Sequence changes in a nanobody designed against FliW

The target is the flagellar assembly factor FliW from Austwickia chelonae.

Target sequence: MTATAERTSATVHMPAGMVGFPESTEFSLVEIESGVYEMLSSQDDELGFVVITPEPYFPDYDPIIDKATAERLEITDPSDAVVLLVVNIGSEEEAPVANLLAPIIVNKATHTATQVVLGDQEWPLRATIPLG

Starting nanobody, numbered sequentially along the chain: EVQLVESGGGLVQTGGSLRLSCTASGSISSFLHMGWYRQVPGTQYELVAGILYDGRTSYEDSVKGRFTISRDNAKNTLYLQMNSLKPEDTGMYYCAGTAKDGGGHSWGQGTQVTVSS

In silico complex, binder last:
Amino acid sequence: MTATAERTSATVHMPAGMVGFPESTEFSLVEIESGVYEMLSSQDDELGFVVITPEPYFPDYDPIIDKATAERLEITDPSDAVVLLVVNIGSEEEAPVANLLAPIIVNKATHTATQVVLGDQEWPLRATIPLG
Amino acid sequence: EVQLVESGGGLVQTGGSLRLSCTASGSISSFLHMGWYRQVPGTQYELVAGILYDGRTSYEDSVKGRFTISRDNAKNTLYLQMNSLKPEDTGMYYCAGTAKDGGGHSWGQGTQVTVSS
């Protein structure tokens, strides 16, 4: 009997979908390198994102998650959660940016996640990241 | 949308080499990340090798030192050089890319690699 060998990929369930893609509720999270992942829809072969954990790039990032979101995700302690930030490059010559305004909050144990728009906070929509 | 077409798969003996090519219908500079995935029998797909927009590469542990990913932006082509092939490398190999923006992703149809003992 094989002890459970942890894969580098995980399934993420997003009951409310992604902003702009409310019907895309099931994703695979595939590690590219430490702290950098592809987040690929299992329901739409043409939908995928690159996401990052904030700590290596934005050590001061401290999003405030409201009570309703924490309750939906069954998160009672910050250590129960992982934060993922969507990465975009708007043009061929621009550096990549991360969306700190709308993080994805993941419960580590259940793999249930939601994307939260932090409209009351002053986090940038396009924060430059040093990927290379 | 950018379409991806793989080629270069085939039957090869243990210890042999193959070079996979993935040709894009548009500019591969539109991708933040491109990679080669394989579906190994009895498992889900796995990322074998990847390359980021800035040229950084990554490899699954079992292929490090044997496989090399590279790209030629002028030819809109991604490559996977596969050396010292083992029967465990047998699988369907897919080229894929995640777009720089808008949540776009492209996935090829796959090319079969079969390594005989």

All structures are predicted, and every change in binding is a computational model's estimate from those structures, not a measurement.

The first step makes the replacement S58E in CDR2 of the nanobody, where the serine forms a hydrogen bond to the backbone of target I32. In silico the variant underperforms the starting design by a wide margin, so that design remains the parent sequence. No reliable binding mode is predicted. Glutamate is probably too long to reproduce the serine's bond, and it would bring negative charge toward target E31 and E33.

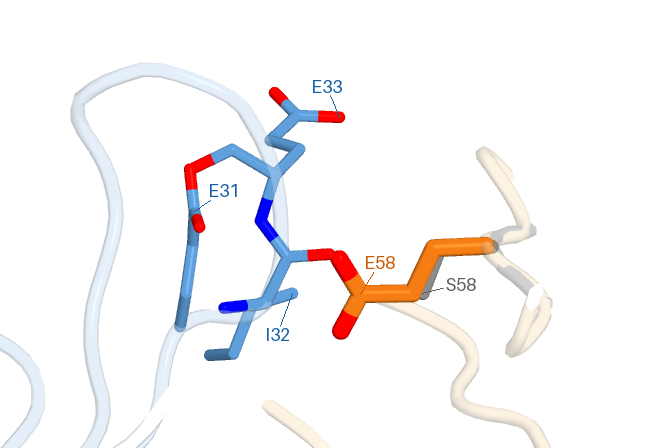
S58E laid onto the parent's pose, with the old side chain in gray, the new one in orange, and target E31, I32 and E33 in blue. The close-ups each come from a single predicted structure, whose polar contacts are dashed; the discussion ignores those that don't recur across predictions.

D101L replaces a CDR3 aspartate that rests against target N88. This variant outperforms the parent sequence in silico and is carried forward. The leucine lies against target G90, a little further along the same segment. Removing a negative charge near target E92 may help, as may the added nonpolar surface, although this replacement cannot separate the two effects.

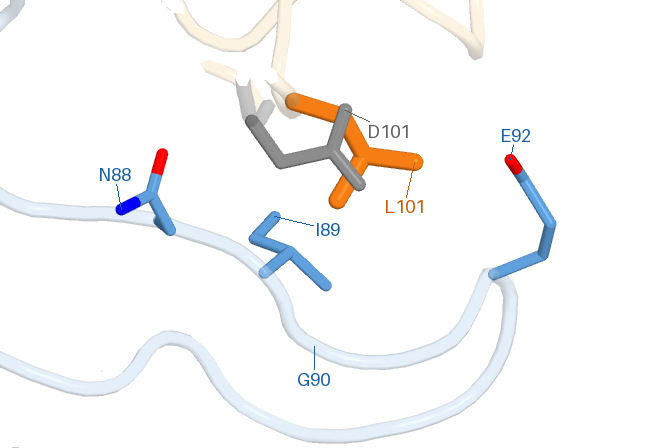
D101L with target N88, I89, G90 and E92.

Also in CDR3, H105 contacts target L40, E46 and L47 and shares a backbone hydrogen bond with E46. With H105N, the design falls far short of the parent sequence in silico, and histidine is retained. The model cannot place the variant with confidence. A plausible reason is that asparagine is too short and polar to cover the two target leucines.

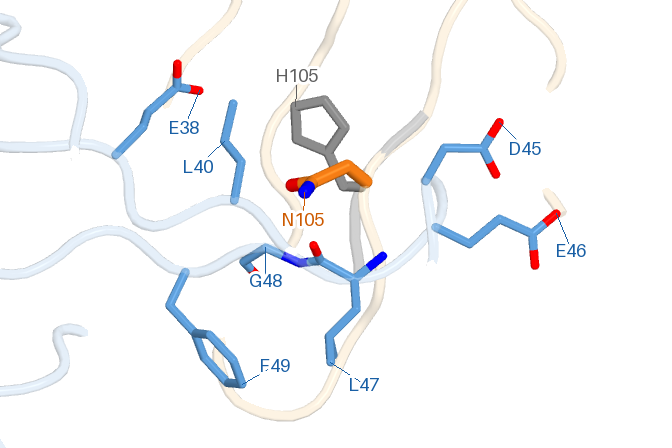
H105N laid onto the parent's pose, with target E38, L40 and D45 through F49.

S58Q returns to the nanobody serine that bonds to the backbone of target I32. The variant strongly underperforms in silico and is dropped, with no dependable pose to inspect. Because glutamine is neutral, charge alone cannot account for both results at this position. The length that glutamine and glutamate share is the likelier problem where a small hydroxyl group approaches the target backbone.

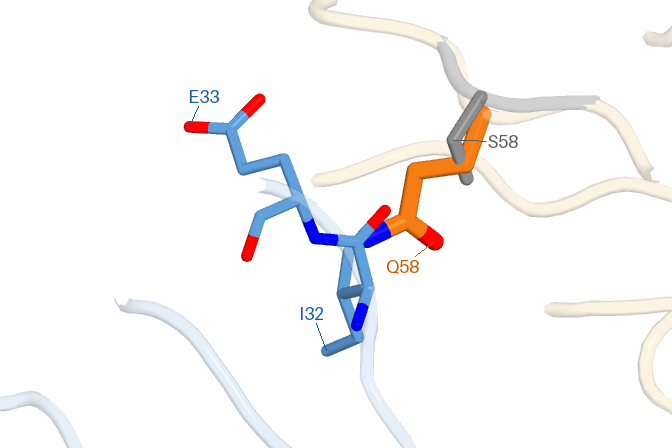
S58Q laid onto the parent's pose, beside target I32 and E33.

The next step, L52I, changes a CDR2 leucine that leans on target I32. The computed result is far below that of the parent sequence, which keeps its leucine. The predicted complex is uncertain, so contacts do not explain the loss. Since the two residues match in size and are both hydrophobic, isoleucine's branch next to the backbone may disturb the local fit.

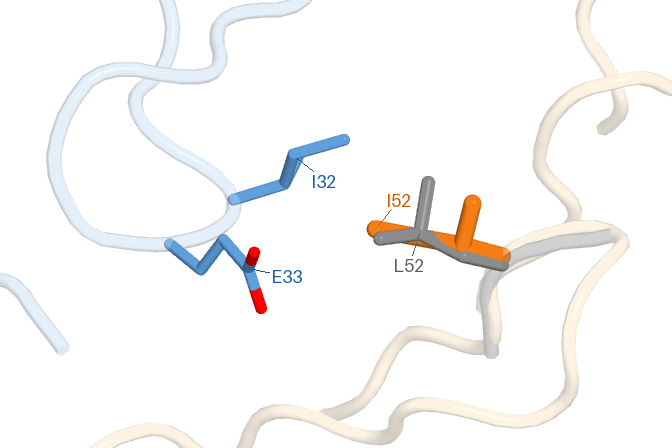
L52I beside target I32 and E33.

G103P alters a CDR3 glycine whose backbone is hydrogen bonded to that of target G48. It underperforms heavily in silico and is not kept. The proline reaches target F21, L47 and F49, but the bond to G48 is gone. Proline has no amide hydrogen and restricts backbone geometry, and the new hydrophobic contacts apparently do not compensate for the lost pairing with this target strand.

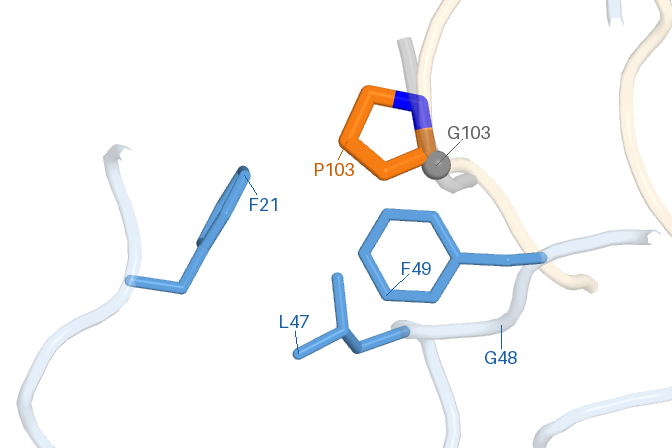
G103P with target F21, L47, G48 and F49.

H33L+G103S changes two nanobody loops together. H33 in CDR1 contacts target I32 and E38 and forms a hydrogen bond to E38, while G103 pairs with the backbone of target G48. The parent sequence far outperforms this variant in silico and stays in place. No trustworthy pose emerges. Leucine cannot make the histidine's hydrogen bond, and serine may crowd the glycine site, but the loss cannot be assigned to either replacement alone.

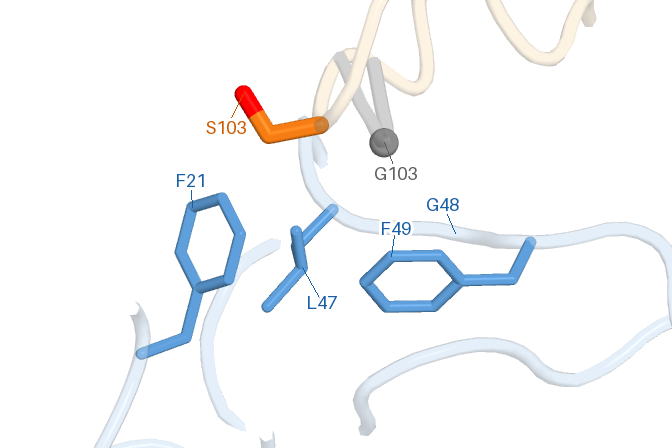
The G103S replacement with target F21, L47, G48 and F49.

R56 in CDR2 forms a salt bridge with target E33, and R56Y puts a neutral aromatic ring in its place. The variant underperforms greatly in silico, so arginine stays. Its placement on the target is unresolved. Tyrosine cannot supply the positive charge, which suggests that the ion pair helps hold CDR2 against this acidic strand.

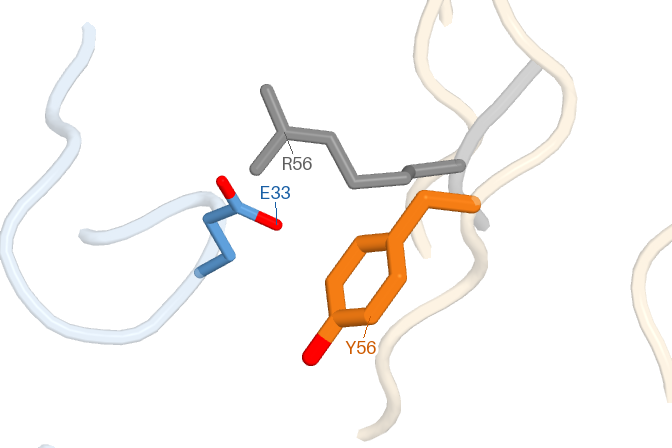
R56Y beside target E33.

G103T+G104V replaces consecutive CDR3 glycines, the first bonded to the backbone of target G48 and the second only grazing target E46 and G48. In silico the pair performs much worse than the parent sequence and is discarded. The model finds no convincing arrangement for the complex. Two adjacent branched side chains may keep the loop from lying along the target strand, although their separate effects are unknown.

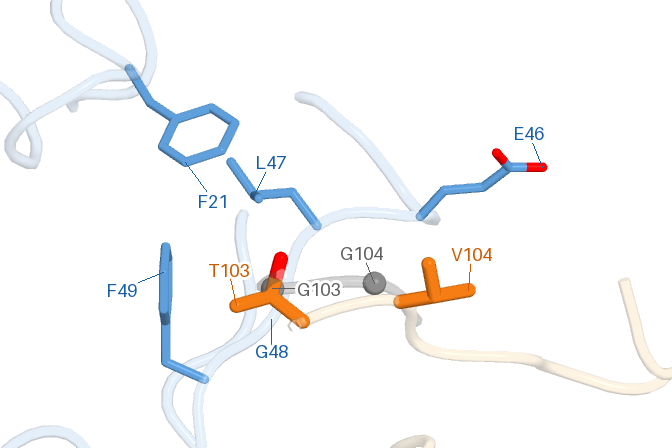
G103T+G104V with target F21 and E46 through F49.

L32W enlarges a CDR1 residue that sits on a hydrophobic patch formed by target V50, V87 and I89. The replacement underperforms by a large margin in silico and is set aside. With no reliable pose, the cause can only be inferred. Tryptophan is hydrophobic enough for this surface, but its fused rings may be too bulky or the wrong shape for the available space.

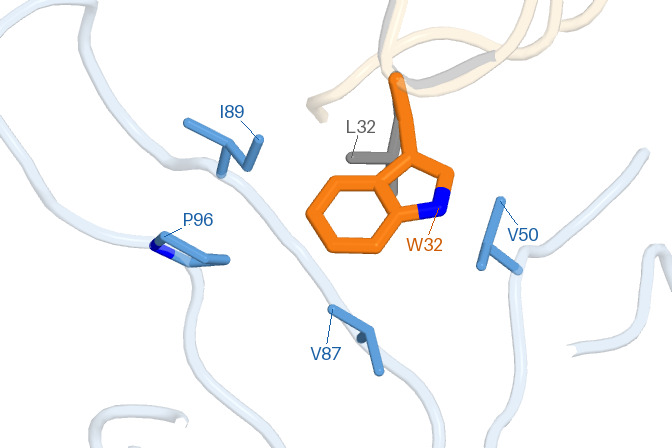
L32W with target V50, V87, I89 and P96.

L32W+L52F combines that tryptophan with a phenylalanine in CDR2. In the parent sequence, nanobody L32 meets target V50, V87 and I89, and nanobody L52 meets target I32. This combination also underperforms severely in silico, and neither replacement is adopted. The binding mode is again uncertain. L32W alone is enough to cause a large loss, so the step shows only that L52F does not rescue it.

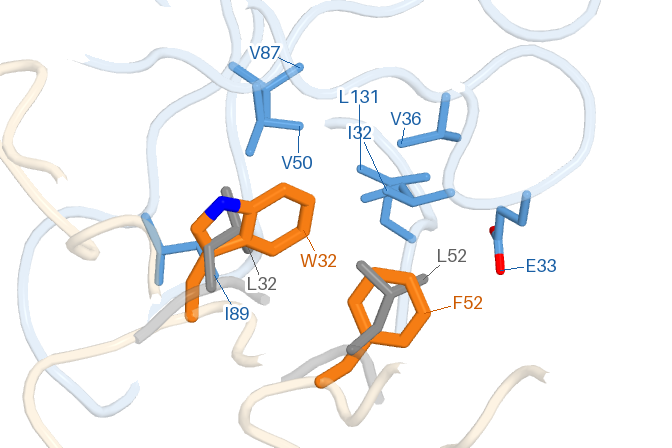
L32W+L52F with target I32, E33, V36, V50, V87, I89 and L131.

D54N neutralizes a CDR2 aspartate that makes only glancing contact with target L131. The variant outperforms in silico and becomes the parent sequence, now carrying D101L+D54N. The asparagine merely brushes target G132, so direct contacts do not explain the gain. One possibility is reduced repulsion from the acidic target, whose modelled chain ends at G132.

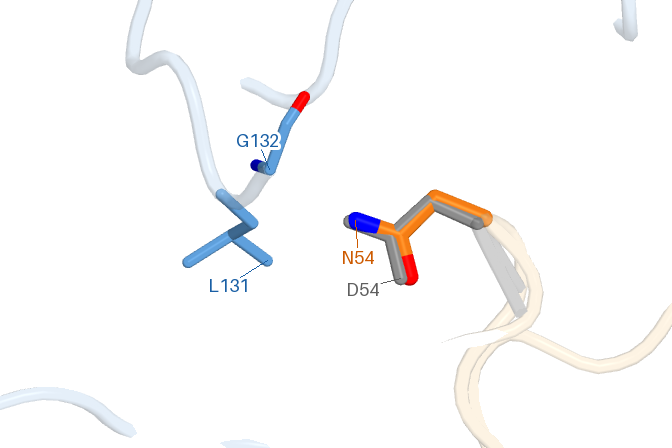
D54N near target L131 and G132.

S29G removes the side chain of a CDR1 serine that lightly touches target E92. Variant and parent sequence perform about equally in silico, and the serine is kept. The glycine has no persistent contact with the target, consistent with a peripheral position that contributes little to predicted binding.

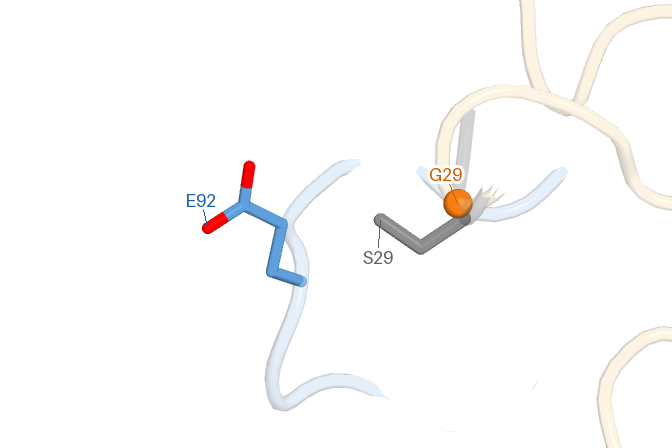
S29G near target E92.

H105R revisits the CDR3 histidine, which in the current parent sequence contacts target L40, E46, L47 and G48 and pairs with the backbone of E46. Arginine outperforms histidine in silico and is carried forward. It preserves those interactions and adds a salt bridge to target E38, while nanobody S58 settles against target I32. Unlike the asparagine tried earlier, arginine appears long enough both to cover the leucines and to bring a positive charge to the glutamate.

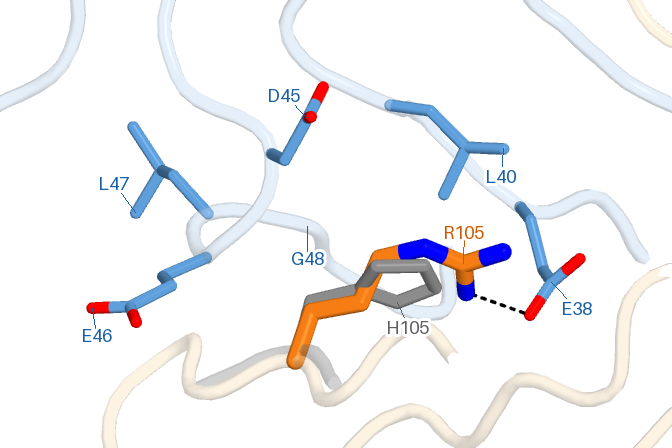
H105R with target E38, L40 and D45 through G48.

K100L replaces a CDR3 lysine that lies against target I89 and shares a backbone hydrogen bond with it. The variant underperforms the parent sequence in silico and is not retained. Leucine loses both interactions and only skims target N88. Elsewhere, nanobody L32 gains contact with target P96 and nanobody T98 with target G48, but nanobody L47 parts from target I32 and nanobody L101 from target N88, its partner in the parent sequence. The replacement seems to shift the interface at the cost of backbone pairing, and losing a positive charge near target E92 may also matter.

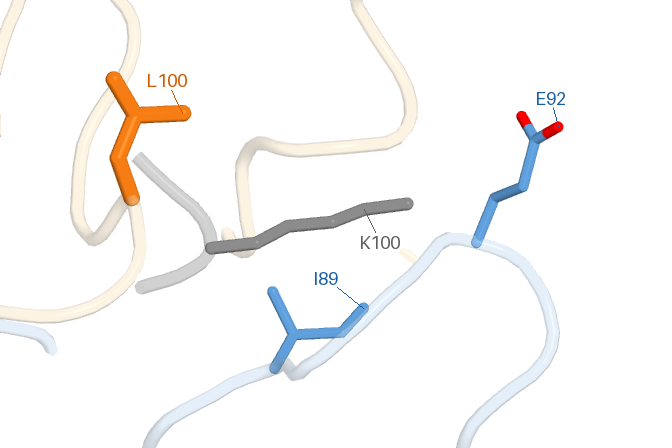
K100L with target I89 and E92.

L32F+G104R changes the CDR1 leucine on target V50, V87 and I89, together with the CDR3 glycine that grazes target E46 and G48. In silico the pair outperforms the parent sequence, and both replacements are kept. Phenylalanine retains the leucine's contacts and extends to target N88, P96 and L131. The arginine remains in only marginal contact with E46 and G48, and nanobody S58 loses its close packing with target I32 while keeping its hydrogen bond. A single aromatic ring may fill a patch that tryptophan overfills, and arginine may complement the target's negative charge, but neither replacement is tested alone.

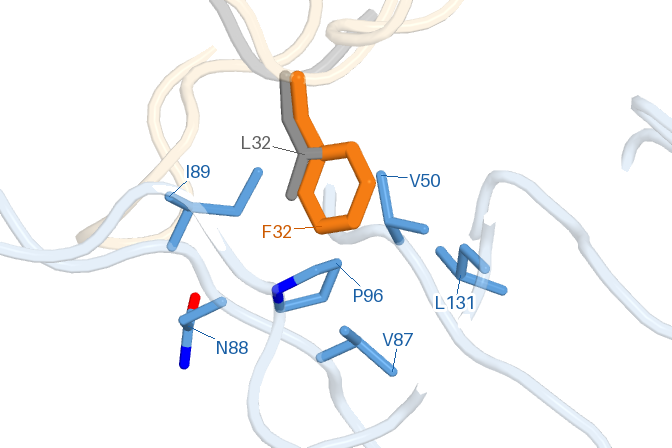
The L32F replacement with target V50, V87, N88, I89, P96 and L131.

The best design overall carries L32F+D54N+D101L+G104R+H105R. It far outperforms the starting nanobody in silico, and its interface is predicted with confidence.

Final sequence: EVQLVESGGGLVQTGGSLRLSCTASGSISSFFHMGWYRQVPGTQYELVAGILYNGRTSYEDSVKGRFTISRDNAKNTLYLQMNSLKPEDTGMYYCAGTAKLGGRRSWGQGTQVTVSS

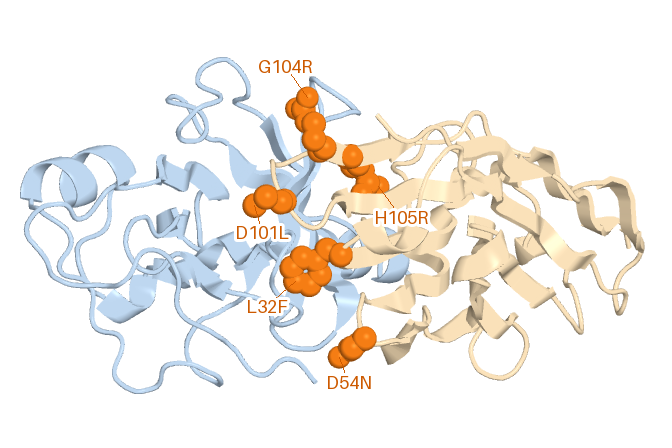
The whole final complex, with the target in pale blue, the nanobody in pale orange, and side chains that differ from the start as orange spheres.

The predictions favor a binder that covers FliW's hydrophobic surfaces with closely fitting side chains. Nanobody position 32 accepts leucine or, in the best design, phenylalanine against target V50, V87 and I89, with nanobody Y53 alongside on target I89, P96 and L131. Nanobody leucines 47 and 52 cover target V30 and I32. Around these patches, positive charges and hydrogen bond donors suit the acidic surface: nanobody R56 pairs with target E33, while nanobody H33, Y37, T98 and R105 converge on target E38. Neutral residues are preferred to aspartate at nanobody positions 54 and 101.

The predictions also favor keeping the hydrogen bonds to the target backbone, from nanobody K100, G103 and R105 to target I89, G48 and E46, respectively, and from the small S58 to target I32. Position 103 is best left as glycine, although only proline is tested there alone. The nanobody changes to avoid are long side chains at 58, tryptophan at 32, isoleucine at 52, a short polar residue such as asparagine at 105, and the exchange of R56 or K100 for the uncharged residues tried here.